# Editing a minibinder against holo-[acyl-carrier-protein] synthase

Our target is holo-[acyl-carrier-protein] synthase from Alicyclobacillus, the enzyme that attaches a phosphopantetheine arm to acyl carrier protein. The site is mostly a face of beta strands, with a loop and several charged residues along its rim.

Target sequence: MILGVGTDIVETKRIRAAIERRGQAFFDKVLGPSERQTALGYGAARQIEYVAGRFAAKEALAKAIGCGLGNLAMRHVDIILVSGQGLQIRAQAPSALADLPASDRVHVSISHEKSIAFATAIWERR

The starting binder, a helical protein of 63 residues: DDEEEDEDRIRIVKQFIEVLAALYKVSPEFFKEVAAEGAEKFKKNPKAFKLFVRLLEEVIESQ

Modelled complex:
């Protein structure tokens, strides 16, 4: 049973501007621990694209569960690409995602164009 | 440049409509919510908005 759906569109130029203005603080705000490690391996252009996708996905997730970005606590959420399984979401307290019942699952997809990231999130109860 | 950004937005509209088409089949209530959000996201880009409305109507009519 679908309990929520969220989408978000993020322009990469907005992310580039945020990174130029705030540097590491922006990465630390948006990315979870595993995501930060992944981003460290990228050059600047790919870091912008990666962060834009993760920001869009976390916005979409927050909309899907109805908690807002503050309660989602983006820096405590990892969205990890797992070979053969696609994007997997791992969350730690104090993220609202960490409080979801065991019966519930969240799903996210991310797509990229050169200037835009698009994400969709679904909250379901099994 | 403007042409490349328009092309990116057109591709995103089509992907957004794919999400709406899937929702139409399973949840009319969520379809309406997400469609309204899409209209707000695209309304300030005339080319994207015109395509969004056209494709949205096609989803509804295709049943």
């Amino acid at each position: 049973m679908i309990l929520g759906v969220g989408t978000d569109i993020v322009e990469t130029k907005r992310i580039r501007a945020a990174i130029e203005r705030r540097g590491q603080a922006f990465f630390d705000k948006v990315l979870g621990p595993s995501e930060r490690q992944t981003a460290l391996g990228y050059g600047a252009a790919r870091q912008i694209e990666y962060v834009a996708g993760r920001f869009a996905a976390k916005e979409a997730l927050a909309k899907a569960i109805g908690c807002g970005l503050g309660n989602l606590a983006m820096r405590h959420v990892d969205i990890i690409l797992v070979s053969g399984q696609g994007l997997q979401i791992r969350a730690q307290a104090p993220s609202a995602l960490a409080d979801l019942p065991a019966s519930d699952r969240v799903h996210v997809s991310i797509s990229h164009e050169k200037s835009i990231a698009f994400a969709t999130a679904i909250w379901e109860r099994r | 440049d403007d042409e490349e950004e328009d092309e990116d937005r057109i591709r995103i509209v089509k992907q957004f409509i794919e999400v709406l088409a899937a929702l139409y089949k399973v949840s009319p209530e969520f379809f309406k919510e997400v469609a309204a959000e899409g209209a707000e996201k695209f309304k300030k880009n005339p080319k994207a908005f015109k395509l969004f409305v056209r494709l949205l109507e096609e989803v509804i009519e295709s049943q």

All structures and outcomes here are computed, and none has been checked by experiment. Each round edits the best design so far, called the reference.

## The strand face and its rim

Problem: Round 1 tries Y24K in helix 1, where the binder's Tyr24 has no lasting target contact. Would this variant be preferred over the starting design?

Solution: Yes, it is predicted to bind better, and it becomes the reference. Lys24 makes no lasting contact either, so the contacts don't explain the gain.

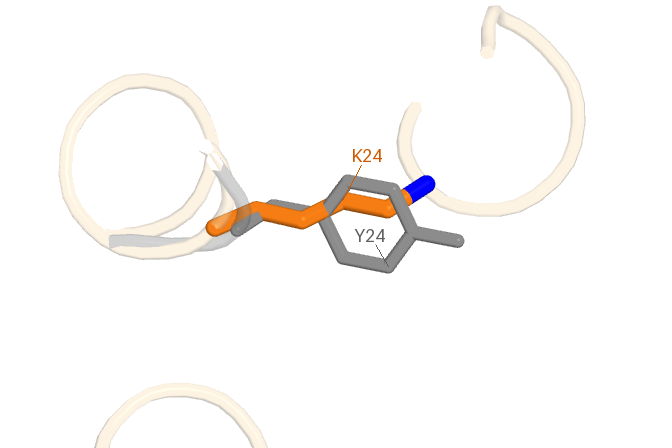
Y24K, with the old side chain gray and the new one orange; target residues, blue in close-ups, are too distant to appear here. Only one of the repeated predictions is pictured each time, with dashes for its possible hydrogen bonds; a bond that most other predictions lack is treated as absent in the text.

Problem: The binder's Phe30, in helix 2, lies across target Ile2, Leu3, Gly4 and Val5. Could F30A weaken the interaction?

Solution: Yes, the predicted loss is large, and the binder can no longer be placed reliably. Glycine leaves room on a strand for a flat ring, and alanine is probably too small to fill it.

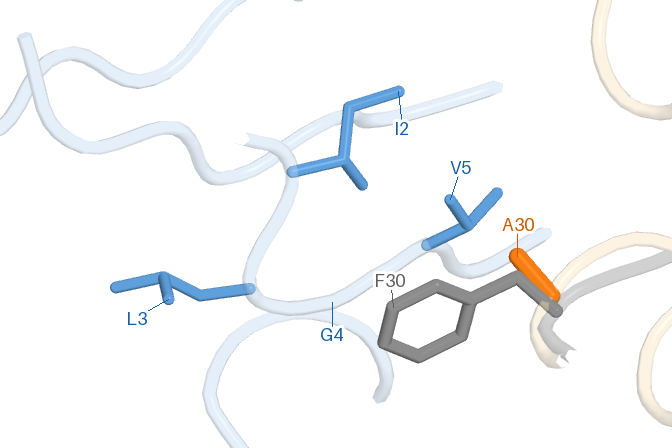
F30A beside target Ile2, Leu3, Gly4 and Val5.

Problem: In helix 1, the binder's Arg9 forms a salt bridge with target Glu11 and touches Ile116. Does the R9W variant bind more tightly or more loosely?

Solution: More tightly, by prediction, so R9W joins Y24K in the reference. Trp9 rests on target Ile9, Glu11 and Ile116, while the binder's Lys44 takes over the salt bridge. Broader packing plausibly outweighs two side effects: binder Glu5 now sits near target Glu11, and binder Gln15 loses a hydrogen bond to target Glu113.

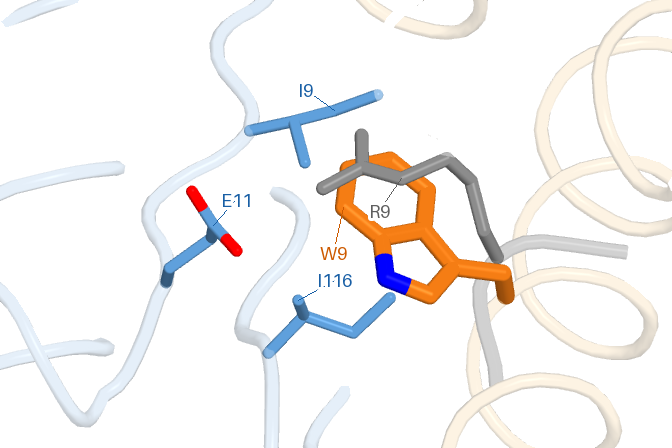
R9W with target Ile9, Glu11 and Ile116.

Problem: The binder's Asp8, in helix 1, hydrogen-bonds to the backbone and side chain of Ser115 in the target's loop. It also touches target Ile116 and the similarly charged Glu113. Does D8I enhance affinity?

Solution: No, predicted affinity falls sharply. Ile8 still touches target Glu113 and Ile116 but makes neither hydrogen bond. Those bonds seem to be worth more than relief from charge repulsion.

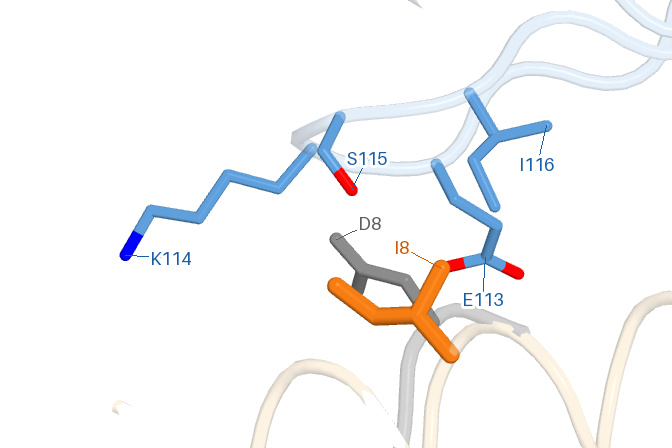
D8I against target Glu113, Lys114, Ser115 and Ile116.

## Aromatic rings on the strands

Problem: F30Q puts an amide where the binder's ring covers target Ile2 through Val5. Would it be preferred over the reference?

Solution: No, the reference is predicted to bind better. Gln30 keeps target Gly4 and Val5 but misses Ile2 and Leu3. A new hydrogen bond to the Val5 backbone may explain why it suffers less than alanine.

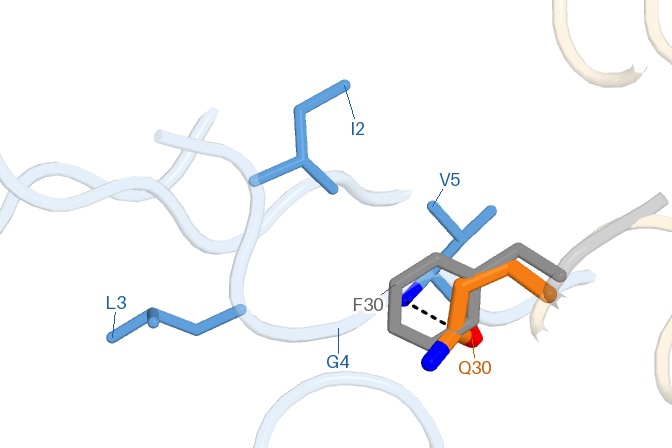
F30Q alongside target Ile2 through Val5.

Problem: Round 6 pairs F30Y with E37L in helix 2. The binder's Phe30 covers target Ile2 through Val5, and its Glu37 hydrogen-bonds to target Thr7. Could the pair weaken the interaction?

Solution: Yes, modelled binding is much weaker. Tyr30 reaches only target Gly4 and Val5, and Leu37 touches Thr7 without the bond. Binder Trp9, Phe16 and Val34 also lose target Ile9, Thr7 and Val5, respectively. The binder may have shifted, though neither edit can be blamed alone.

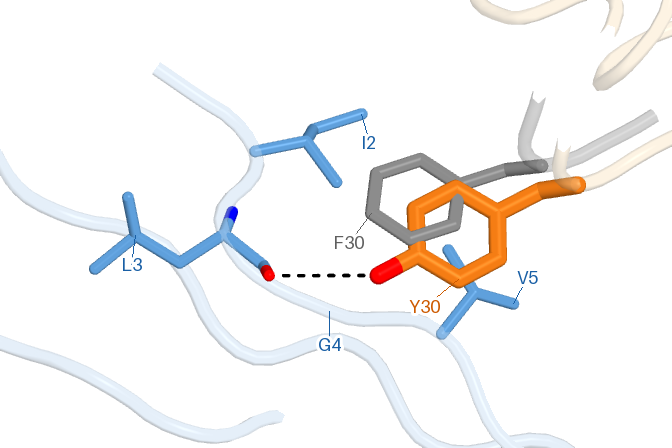
F30Y near target Ile2, Leu3, Gly4 and Val5.

Problem: The binder's Phe16, in helix 1, sits against target Thr7, Ile9 and Phe118. Does F16L make binding tighter or looser?

Solution: Looser, in the prediction. Leu16 keeps target Thr7 and Phe118 but loses Ile9, and binder Glu37 loses its bond to Thr7. Leucine is probably too small to span the patch.

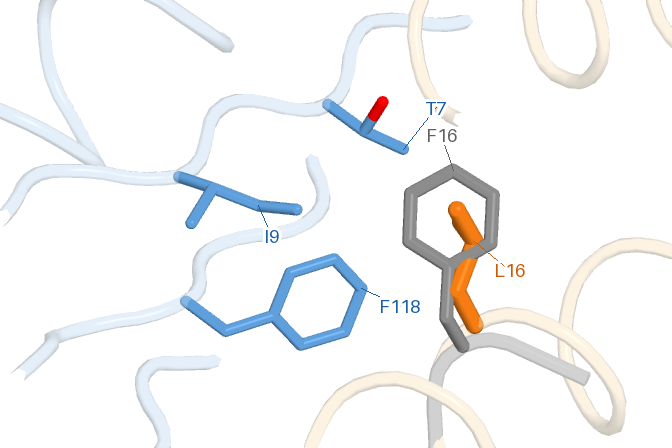
F16L among target Thr7, Ile9 and Phe118.

Problem: F30V swaps the binder's ring over target Ile2 through Val5 for a small, branched side chain. Does it show enhanced affinity?

Solution: No, computed affinity is greatly diminished. Val30 touches only target Val5, suggesting that hydrophobicity without reach is not enough.

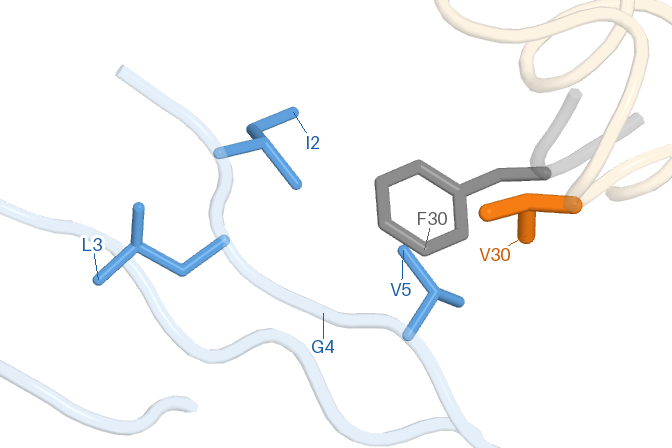
F30V with target Ile2 through Val5.

Problem: W9A removes the binder's indole ring from target Ile9, Glu11 and Ile116. Would this variant be preferred?

Solution: No, the reference is expected to bind better. Ala9 only grazes target Ile116. The like-charge pairing of binder Glu5 and target Glu11 disappears, but apparently that cannot repay the lost packing.

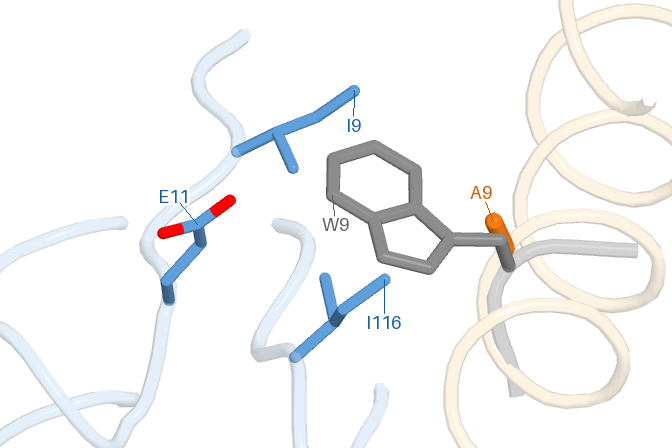
W9A beside target Ile9, Glu11 and Ile116.

## The loop and its flanking strands

Problem: The binder's Asp8 bonds twice to target Ser115 and touches Glu113 and Ile116. Could D8L weaken the interaction?

Solution: Yes, severely in the prediction, and no dependable bound arrangement emerges. Leucine resembles aspartate in shape, so, as with isoleucine, the missing hydrogen-bonding group is the likely cause.

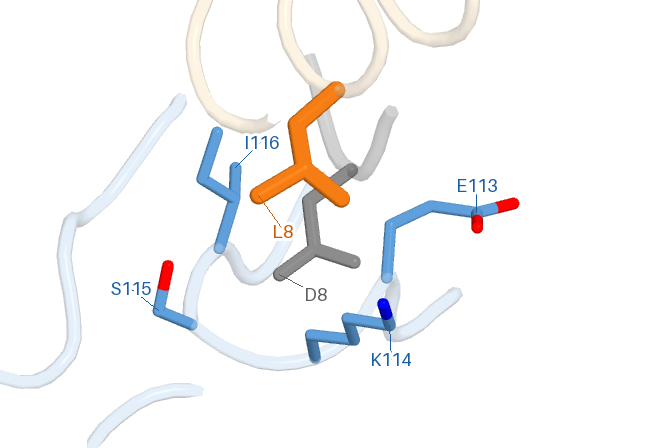
D8L near target Glu113, Lys114, Ser115 and Ile116.

Problem: Round 11 combines Q15K in helix 1 with V53N in helix 3. The binder's Gln15 hydrogen-bonds to target Ser111 and touches Phe118, while its Val53 has no regular target contact. Is binding tighter or looser?

Solution: Predicted binding is tighter, and both edits enter the reference. Lys15 lies against target Ser111 and Phe118 without the hydrogen bond, and Asn53 gains no regular contact. The contacts offer no clear explanation, and the credit cannot be divided.

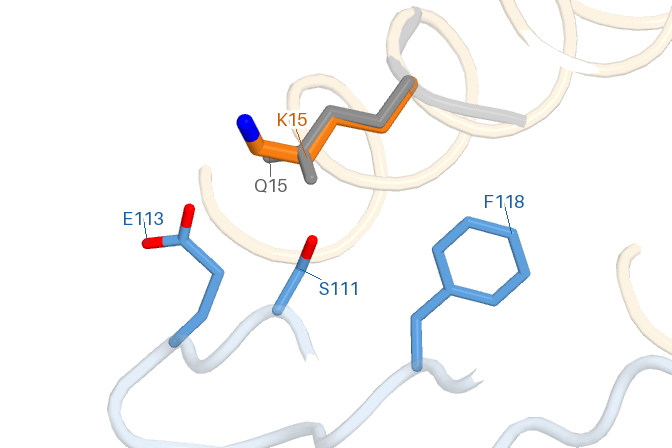
Q15K with target Ser111, Glu113 and Phe118.

## Helix 2 and the charged edges

Problem: The binder's Val34, in helix 2, rests on target Val5. Does V34L enhance affinity?

Solution: No, predicted affinity is diminished. Leu34 meets target Thr7 instead of Val5, so the longer side chain may not fit where valine sits.

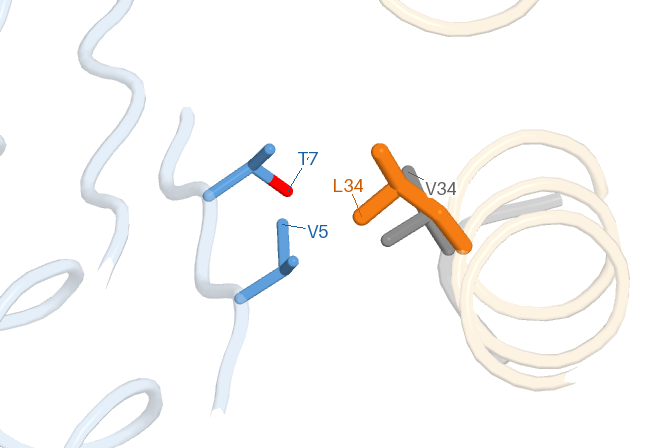
V34L beside target Val5 and Thr7.

Problem: In helix 1, the binder's Arg11 leans on target Glu113 and forms a salt bridge with it. Would R11K be preferred?

Solution: No, neither is predicted to bind better, so Arg11 stays. Lys11 keeps both contacts, suggesting that either positive side chain serves.

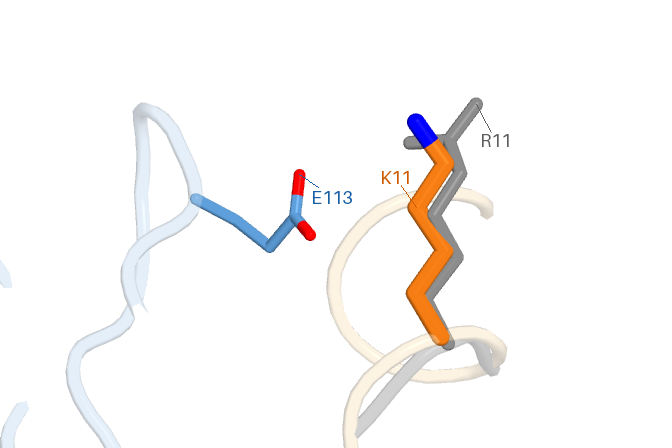
R11K next to target Glu113.

Problem: Round 14 makes E5L and E37D. The binder's Glu5, in helix 1, is near target Glu11. In the current reference, its Glu37 lies near target Asp8 and against Lys63, forming a salt bridge with the lysine. Could these edits weaken the interaction?

Solution: Yes, they are predicted to weaken it. Leu5 has no lasting target contact, while Asp37 keeps the bridge and hydrogen-bonds to target Thr7. Some packing is gained elsewhere, but binder Lys44 loses its salt bridge to target Glu11. That loss may contribute, and either edit could be responsible.

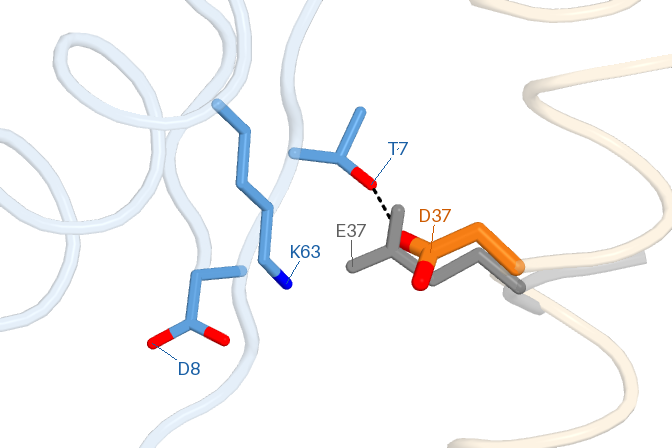
E37D with target Thr7, Asp8 and Lys63.

## Helices 1 and 2 across the site

Problem: Round 15 joins W9A to the reversion K15Q. The binder's Trp9 covers target Ile9, Glu11 and Ile116, and its Lys15 touches target Ser111 and Phe118. Does this variant bind more tightly or more loosely?

Solution: More loosely, as modelled. Gln15 regains its bond to target Ser111, but Ala9 hardly reaches Ile116, and binder Lys44 loses its salt bridge. W9A was already unfavorable alone, so this says little about position 15.

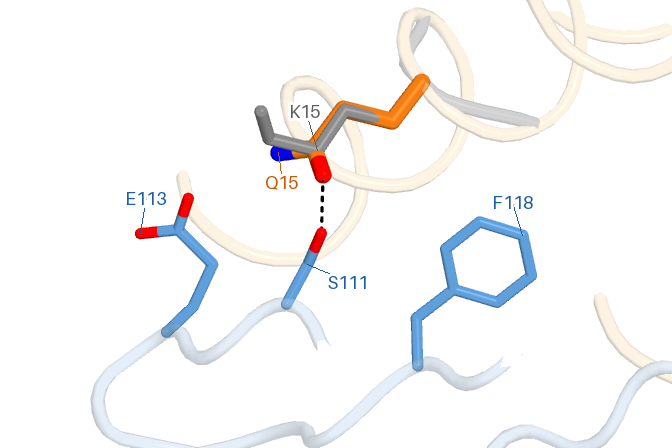
K15Q near target Ser111, Glu113 and Phe118.

Problem: The binder's Glu18, in helix 1, has no consistent partner on the target. Does E18Q show enhanced affinity?

Solution: No, computed affinity is comparable, and the reference stands. Gln18 finds no partner either, so this charge probably matters little to the interface.

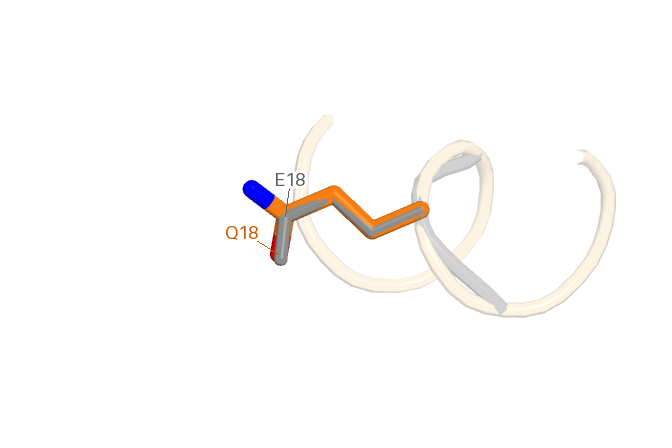
E18Q, with no target residue near enough to draw.

Problem: Round 17 combines F30V and K41W in helix 2. The binder's Phe30 spans target Ile2 through Val5, while its Lys41 forms a salt bridge with target Asp8, touches Ile9 and sits near Lys63. Would this variant be preferred?

Solution: No, the reference is predicted to bind far better. Val30 reaches only target Val5, Trp41 touches target Asp8 and Ile9 without a salt bridge, and binder Lys15 loses target Ser111. F30V alone brings a large loss, so the effect of K41W is unclear.

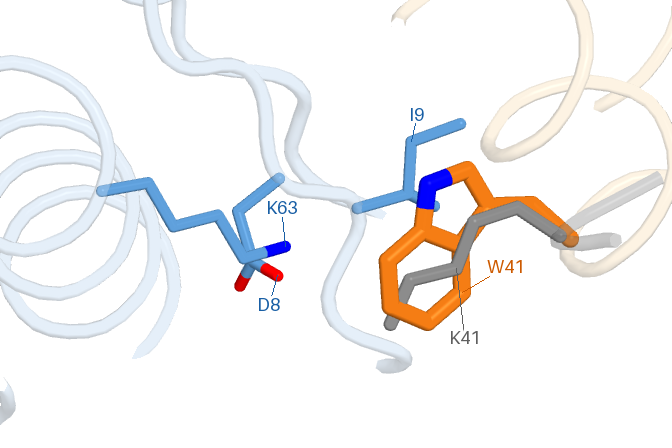
K41W beside target Asp8, Ile9 and Lys63.

Problem: Round 18 makes D8H and V34N. The binder's Asp8 bonds twice to target Ser115 and touches Glu113, and its Val34 rests on target Val5. Could the pair weaken the interaction?

Solution: Yes, by a wide predicted margin. His8 touches target Glu113 and Lys114 and keeps one bond to Ser115, but loses the backbone bond. Asn34 gives up target Val5 for a hydrogen bond to Thr7. Either loss could matter.

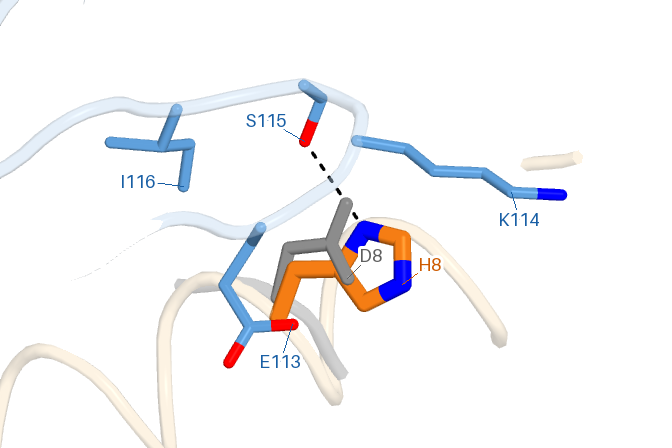
D8H with target Glu113, Lys114, Ser115 and Ile116.

## The whole interface

The best design carries R9W, Q15K, Y24K and V53N. It is predicted to bind far better than the start, with a confidently modelled interface.

Its sequence: DDEEEDEDWIRIVKKFIEVLAALKKVSPEFFKEVAAEGAEKFKKNPKAFKLFNRLLEEVIESQ

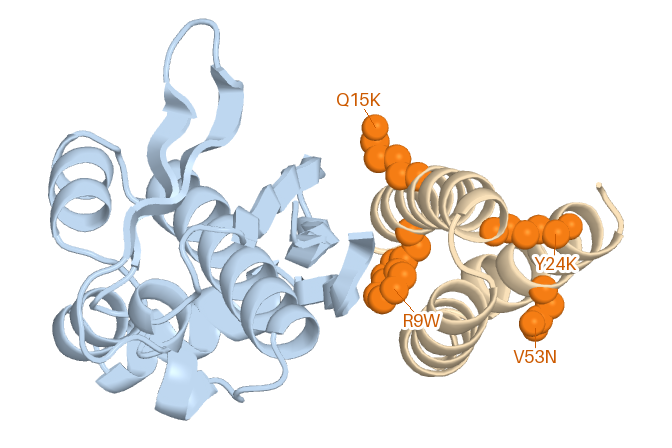
The final complex, with the target pale blue, the binder pale orange and side chains that differ from the start as orange spheres.

The predictions favor a binder that lays broad rings across the strands: Phe30 over target Ile2 through Val5, Phe16 over target Thr7, Ile9 and Phe118, and Trp9 over target Ile9, Glu11 and Ile116. Beside them, compact Val34 suits target Val5 better than leucine does. The binder's Ile12, Val19, Leu23 and Phe42 complete the hydrophobic face, though no round tests them.

At the rim, the predictions favor aspartate at binder position 8, bonding twice to target Ser115, and either arginine or lysine at position 11, facing target Glu113. The binder's Lys24 is also favored, as are Lys15 and Asn53 together, for reasons the contacts don't reveal.

They disfavor shrinking any of the three rings, especially Phe30, lengthening Val34, and trading the binder's Asp8 for a hydrophobic side chain, even though that aspartate sits beside a like charge.